User: The target is pyridoxamine 5'-phosphate oxidase from Nitrososphaeria, and the binder is a nanobody.

Target sequence: MNVENFPFENASYINLETYRKNKQGVRTPVWFVSKNDNIYVVTRENTGKVKRIRNNNEVKIAKCDFRGKVKGPWITARAHIIEQESKEILELRNKKYGFKAKLANLFTLTKGNYVVIAIQI

Starting nanobody: QVQLQESGGGLVQPGGSLRLSCAASGRTSSRTVMGWFRQAPGKGREFVASIPVSSDYTDYTDSVKGRFTISRDNAKNTMYLQMNNLKPEDTATYYCARFDFGPGPDPVLEHEHWGQGTQVTVSS

A model of the two together, with the target as the first chain:
Amino acid sequence: MNVENFPFENASYINLETYRKNKQGVRTPVWFVSKNDNIYVVTRENTGKVKRIRNNNEVKIAKCDFRGKVKGPWITARAHIIEQESKEILELRNKKYGFKAKLANLFTLTKGNYVVIAIQI
Amino acid sequence: QVQLQESGGGLVQPGGSLRLSCAASGRTSSRTVMGWFRQAPGKGREFVASIPVSSDYTDYTDSVKGRFTISRDNAKNTMYLQMNNLKPEDTATYYCARFDFGPGPDPVLEHEHWGQGTQVTVSS
Repeated sequence: MNVENFPFENASYINLETYRKNKQGVRTPVWFVSKNDNIYVVTRENTGKVKRIRNNNEVKIAKCDFRGKVKGPWITARAHIIEQESKEILELRNKKYGFKAKLANLFTLTKGNYVVIAIQI
Repeated sequence: QVQLQESGGGLVQPGGSLRLSCAASGRTSSRTVMGWFRQAPGKGREFVASIPVSSDYTDYTDSVKGRFTISRDNAKNTMYLQMNNLKPEDTATYYCARFDFGPGPDPVLEHEHWGQGTQVTVSS
């Protein structure tokens, strides 16, 4: 995929569909950043989406609004969990979302582990 | 429906003080944050201060620390910004804003609401 055809340019949210063992899809609207035609999602490690991706790394993504209303085509992709902290991805997220990221951080009172989901289209 | 109404702006000399109020309507949650933003002519809107509804953790942009104090009266659903030792660079339209974040471990901004703004002018 070249940059000119990258379907997530200027999007704030993607709907991330991950799969249970019975192949039932679970959709979660998430923030994301783009780097080198890959999508990265910062999330807490102890969440259902992370557990599902560790079991089945096939995912689908689509542009959406914050409620998950789909605003573009669904794309099948592969996801991988990056276990170590990535300052670069966090900096990209802060740059993309600005004060909204700063405000969101007010609710993260826990010191729980964060992981990065790397999504290869 | 959430509505926000600012008051308390005006013209003040350098070194003076003003107190802004933001009367809000609508139900809040433990994931609601209120804030003040400002915008000078020709510039982007700048974060000034924030206060969550459910905690006393306040935050300020560096240029106002020690001079401005944000507070909230939960019974009246009203947020305040006490502005002391005002400087000409504080001249701007001040907006109150409300941000509602979703539940769960990955906070998603669900709604944002803005007031119409109140003018603060610091001039001799």

Reply: All structures and outcomes here come from computational prediction, with no laboratory measurement behind them.

User: Numbering each chain sequentially, the first candidate has isoleucine in place of the nanobody's Val33 in CDR1 and tyrosine in place of Asp59 in CDR2. How does it fare?

Reply: Predicted binding is weaker. In the starting design, Val33 rests against the target's Leu106 and Phe107, and Asp59 forms a salt bridge with its Lys102. Tyrosine cannot supply that charge, and isoleucine adds bulk. The candidate's placement is too uncertain to show which matters, and the starting design remains the incumbent.

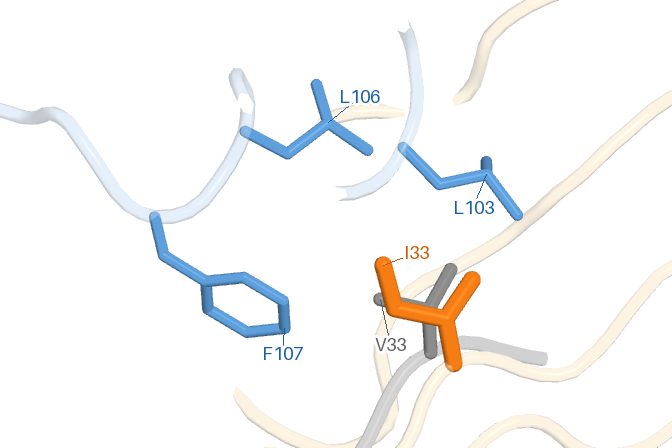
Isoleucine in place of Val33 near target Leu103, Leu106 and Phe107, with the old side chain gray, the new one orange and target residues blue. Each close-up shows one of several predicted models, with close polar atoms joined by dashes; only those that persist from model to model count as bonds in the text.

User: What about glutamine in place of both Asp106 and Glu112, in CDR3?

Reply: This candidate is predicted to bind worse. In the incumbent, Asp106 hydrogen-bonds to the target's Thr43 and Arg44 backbone and pairs with its Lys49, while Glu112 pairs with its Lys100. No reliable bound structure emerges, but neutral glutamines cannot form either salt bridge, which is a plausible cause.

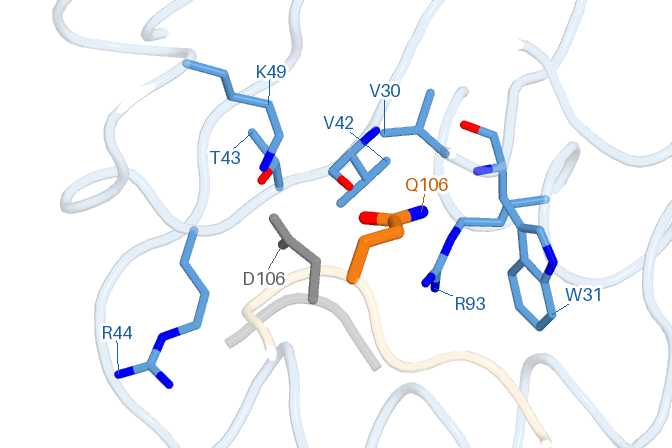
Glutamine in place of Asp106, with target Thr43, Arg44 and Lys49.

User: And lysine in place of Pro105 with leucine in place of Val108, also in CDR3?

Reply: Predicted binding is improved, making this the new incumbent. Pro105 lies against the target's Arg44 and Thr47; lysine keeps the Thr47 contact and hydrogen-bonds to the backbone of target Asn46. Val108 touches the target's Tyr13 and Phe66, and the longer leucine also reaches Pro29, Val30 and Trp31. It seems to fill this hydrophobic patch more fully, though either mutation could account for the gain.

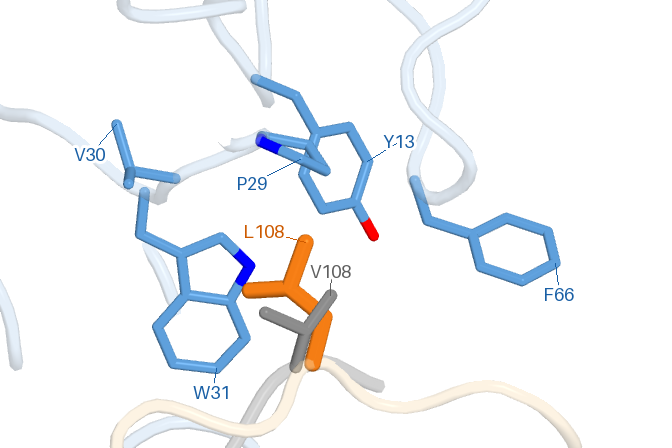
Leucine in place of Val108, among target Tyr13, Pro29, Val30, Trp31 and Phe66.

User: Suppose CDR3 takes serine in place of Phe99 and phenylalanine in place of Leu108.

Reply: Predicted binding is much weaker, and the pair is dropped. The nanobody's Phe99 normally meets the target's own Phe99 and Leu103, a greasy surface that small, polar serine would cover poorly. A rigid ring may also fit badly in Leu108's patch. Without a trustworthy model of the complex, both explanations are tentative.

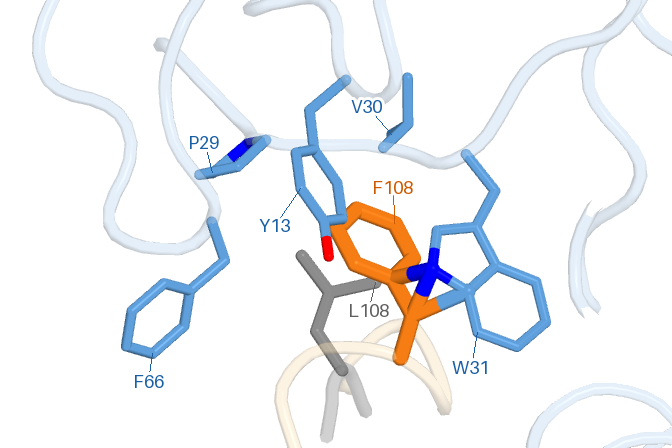
Phenylalanine in place of Leu108, with target Tyr13, Pro29, Val30, Trp31 and Phe66.

User: What does isoleucine in place of Phe101, further along CDR3, do alone?

Reply: It reduces predicted binding, so phenylalanine stays. The ring lies against Leu103, Ala104 and Phe107 on a target helix. Isoleucine is hydrophobic too, but smaller and branched, so it probably covers that surface less well. Its actual contacts cannot be predicted with confidence.

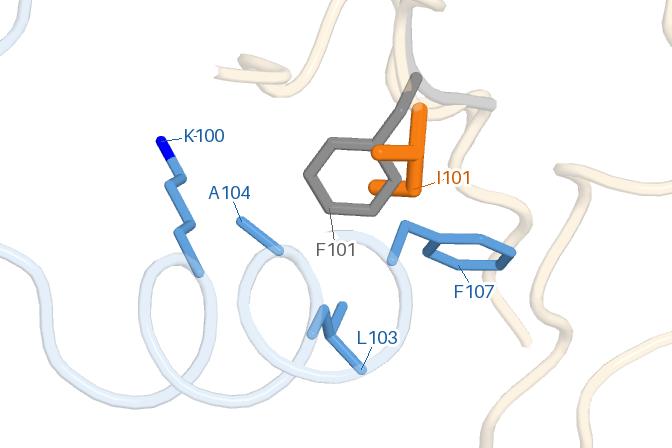
Isoleucine in place of Phe101, beside target Leu103, Ala104 and Phe107.

User: How about lysine in place of Glu110 in CDR3?

Reply: Predicted binding is essentially unchanged, and the incumbent stands. Both side chains touch the target's Phe66, and nanobody Pro107 picks up a contact with target Ala104. Neither residue forms a salt bridge with the target, which may be why reversing the charge matters so little.

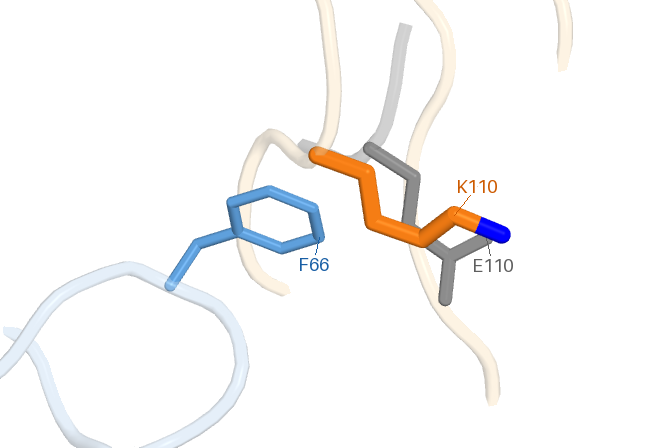
Lysine in place of Glu110, next to target Phe66.

User: Next is glutamate in place of Lys105, together with phenylalanine in place of Leu108.

Reply: The pair is predicted to bind worse and is set aside. Glutamate still touches the target's Thr47 but lacks lysine's hydrogen bond to Asn46. Phenylalanine keeps the target's Tyr13, Pro29 and Trp31 while losing Val30 and Phe66, so a larger side chain need not touch more. Nanobody Asp106 also loses its bond to the target's Arg44 backbone. The two mutations' effects cannot be separated.

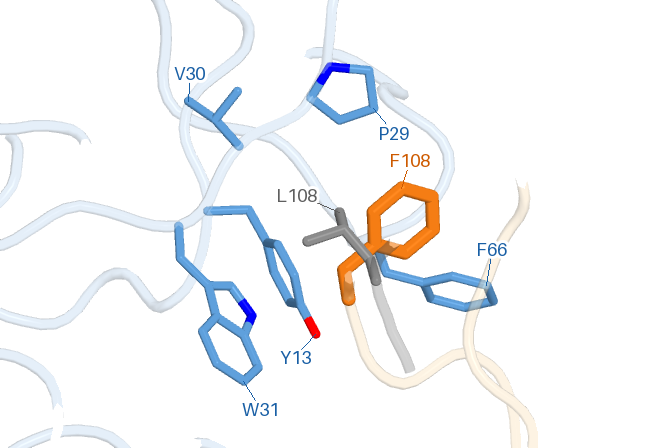
Phenylalanine in place of Leu108, shown with target Tyr13, Pro29, Val30, Trp31 and Phe66.

User: What happens with aspartate in place of Phe101 and glycine in place of Asp106?

Reply: Predicted binding is sharply reduced, so neither is kept. The nanobody has no dependable placement, leaving only chemical inference. Aspartate brings a charge to the hydrophobic helix face that Phe101 covers, and glycine removes the carboxylate that engages the target's Thr43 and Lys49.

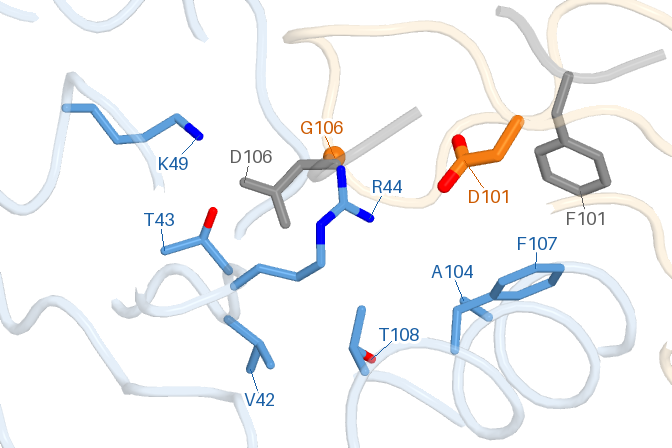
Glycine in place of Asp106 and aspartate in place of Phe101, with target Thr43, Arg44, Lys49, Ala104 and Phe107.

User: And leucine in place of Phe101?

Reply: With leucine, predicted binding is weaker. It retains the contact with the target's Phe107 but loses Leu103 and Ala104. Taken with the isoleucine result, this suggests that the site needs the breadth of a ring as well as hydrophobicity. Phe101 stays.

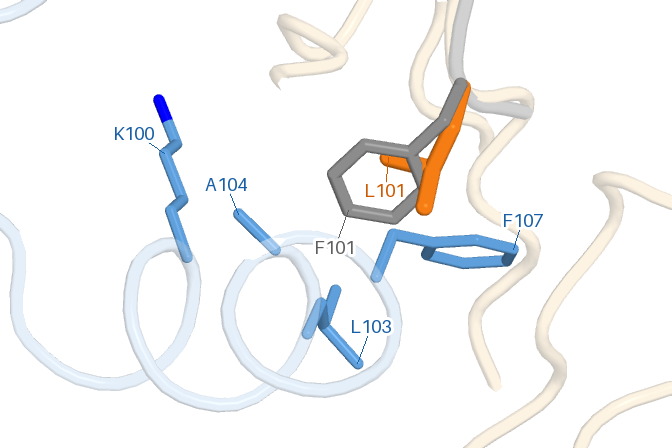
Leucine in place of Phe101, near target Leu103, Ala104 and Phe107.

User: What about threonine in place of Gly102 in CDR3, along with lysine in place of Glu110?

Reply: This candidate is predicted to bind better and becomes the incumbent. Gly102 makes no consistent contact, whereas threonine reaches the target's Phe66, which position 110 continues to touch. Since Lys110 alone makes little difference, threonine is the likely contributor, perhaps by covering more of that ring or steadying the loop. Both mutations carry forward.

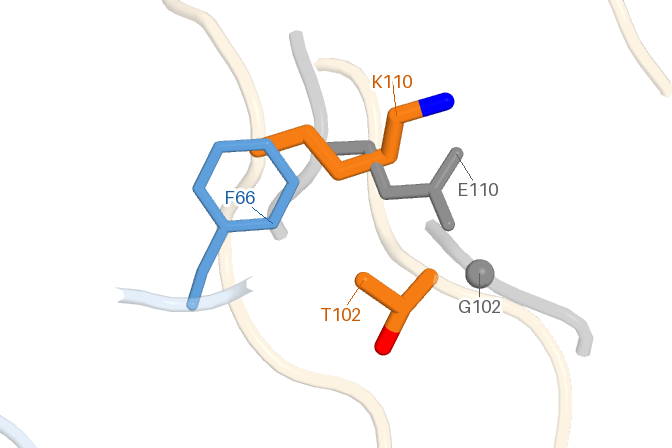
Lysine in place of Glu110 and threonine in place of Gly102, with target Phe66.

User: How does glycine in place of Pro107, in the middle of CDR3, turn out?

Reply: It is predicted to bind far worse, so proline is retained. Pro107 nestles against the target's Ala104 and Thr108, which glycine only grazes. A new contact between nanobody Val33 and target Leu103 does not compensate. Proline also restricts the backbone, so glycine may loosen the stretch that presents Asp106 and Leu108.

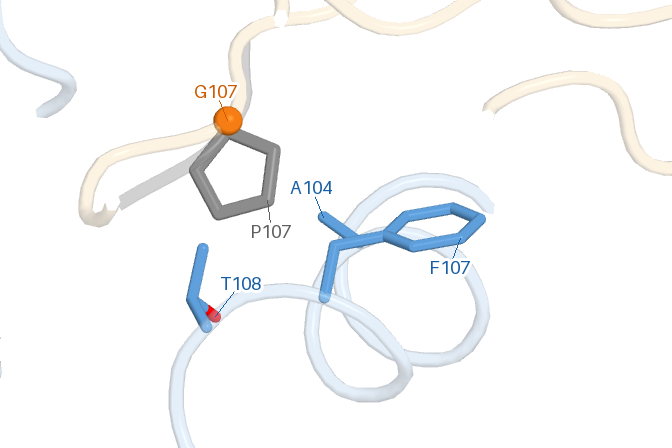
Glycine in place of Pro107, near target Ala104, Phe107 and Thr108.

User: And aspartate in place of Lys105?

Reply: Predicted binding is stronger, and this candidate takes over as incumbent. Aspartate gives up lysine's contacts with the target's Arg44 and Asn46, keeps Thr47, and forms a salt bridge with Lys111. That pairing plausibly drives the gain; the earlier glutamate, accompanied by Phe108, does not form it.

Other contacts shift too. Nanobody Asp106 now lies against the target's Thr28 and Val30, fitting less closely against Thr43 and losing its bond to Arg44. Framework Phe47 gains contact with target Lys102, while the backbone of nanobody Leu109 loses a hydrogen bond to target Tyr13.

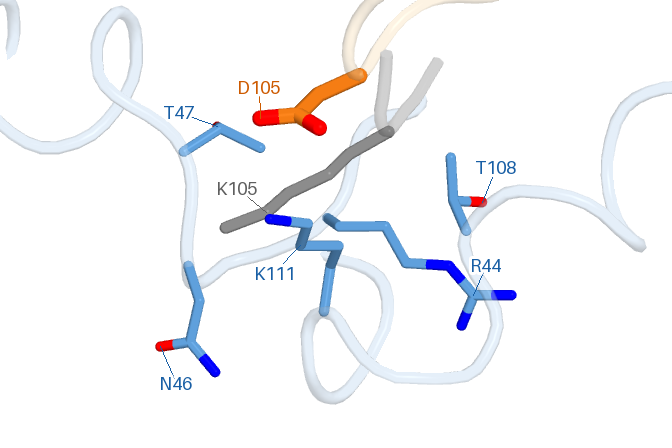
Aspartate in place of Lys105, with target Arg44, Asn46, Thr47 and Lys111.

User: What of methionine in place of Pro52 in CDR2, with tyrosine in place of Asp105?

Reply: Predicted binding is reduced, and the incumbent holds. Methionine extends proline's contact with the target's Leu106 to Phe107. Tyrosine, however, loses the Lys111 salt bridge and only brushes the target's Arg44, Phe107 and Thr108. Nanobody Asp106 also shifts from target Thr28 and Val30 back toward Thr43. The lost charge pair is a reasonable suspect, though methionine may contribute.

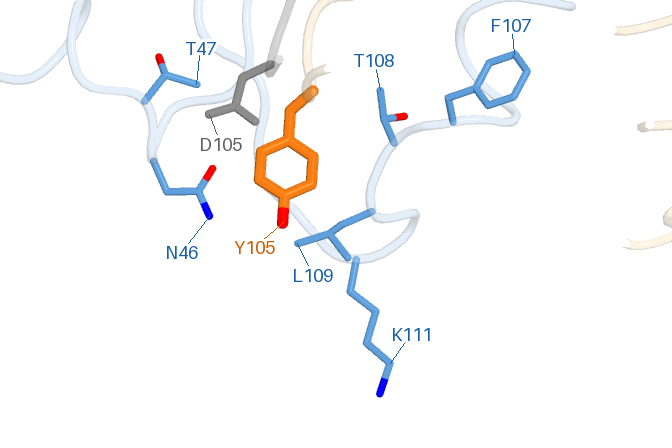
Tyrosine in place of Asp105, with target Thr47, Phe107, Thr108 and Lys111.

User: How about tyrosine in place of the nanobody's Leu109, in CDR3?

Reply: Predicted binding is far weaker, so leucine stays. Both residues lie against the target's Lys100, and with tyrosine the backbone hydrogen bond to target Tyr13 returns. Yet nanobody Asp105 loses its salt bridge to Lys111, and Phe47 parts from target Lys102. The bulkier side chain may shift the nanobody at the expense of distant contacts.

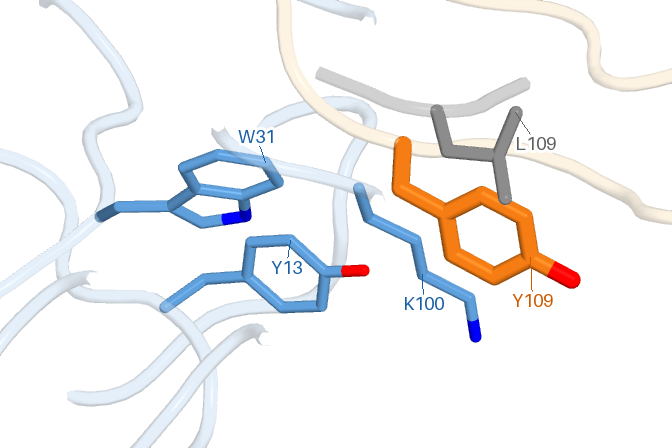
Tyrosine in place of Leu109, near target Tyr13, Trp31 and Lys100.

User: And phenylalanine in place of that same Leu109?

Reply: This too is predicted to bind worse, though less severely. It keeps the target's Lys100, adds Trp31 and restores the backbone bond to Tyr13. Nanobody Phe47 again loses target Lys102, and Asp105 sits less snugly against Lys111, but their salt bridge survives, which may explain the smaller loss. Leucine is kept.

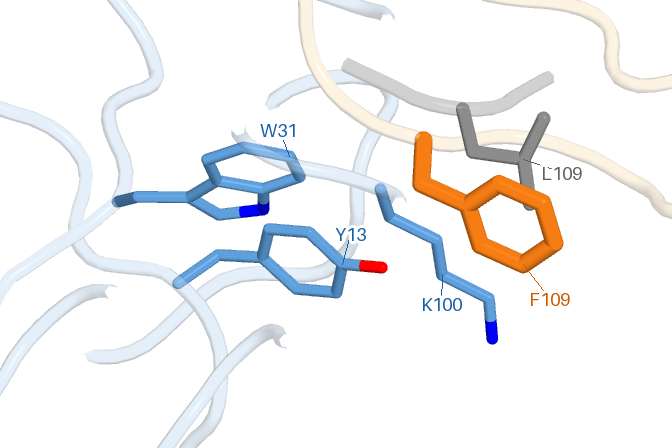
Phenylalanine in place of Leu109, near target Tyr13, Trp31 and Lys100.

User: Which design is best overall?

Reply: It is the incumbent with threonine in place of Gly102, aspartate in place of Pro105, leucine in place of Val108 and lysine in place of Glu110. It is predicted to bind far better than the starting nanobody, with moderate confidence in the modelled interface.

Final sequence: QVQLQESGGGLVQPGGSLRLSCAASGRTSSRTVMGWFRQAPGKGREFVASIPVSSDYTDYTDSVKGRFTISRDNAKNTMYLQMNNLKPEDTATYYCARFDFTPGDDPLLKHEHWGQGTQVTVSS

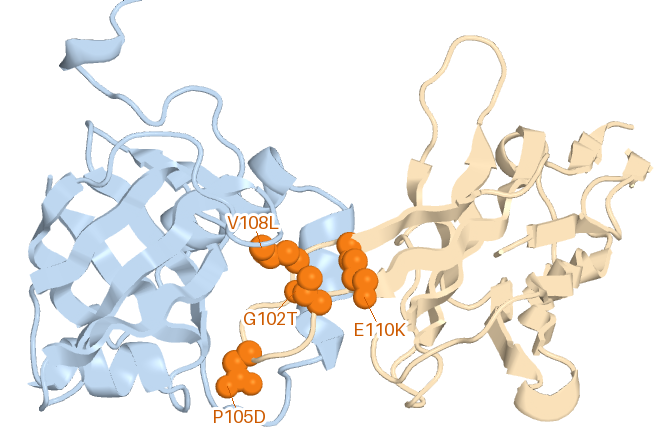
The whole final complex, with the target pale blue, the nanobody pale orange and the side chains that differ from the start as orange spheres.

User: What does this target want from a binder?

Reply: The predictions favor a CDR3 that combines well-fitted hydrophobic side chains with acids facing lysines. The nanobody's Phe99 and Phe101 cover the target helix bearing Phe99, Leu103, Ala104 and Phe107, with Pro107 alongside. Leucine at nanobody position 108 spans the patch formed by the target's Tyr13, Pro29, Val30, Trp31 and Phe66, and Thr102 adds contact with Phe66. The nanobody's Asp105, Asp106 and Asp59 pair with the target's Lys111, Lys49 and Lys102, respectively. Position 110 tolerates either charge.

The predictions disfavor smaller aliphatic residues at nanobody position 101, glycine at 107 and aromatic rings at 109, even when those rings add local contacts. Removing the interface acids, shrinking Phe99 and putting phenylalanine at 108 also look unfavorable, although that evidence comes only from paired mutations.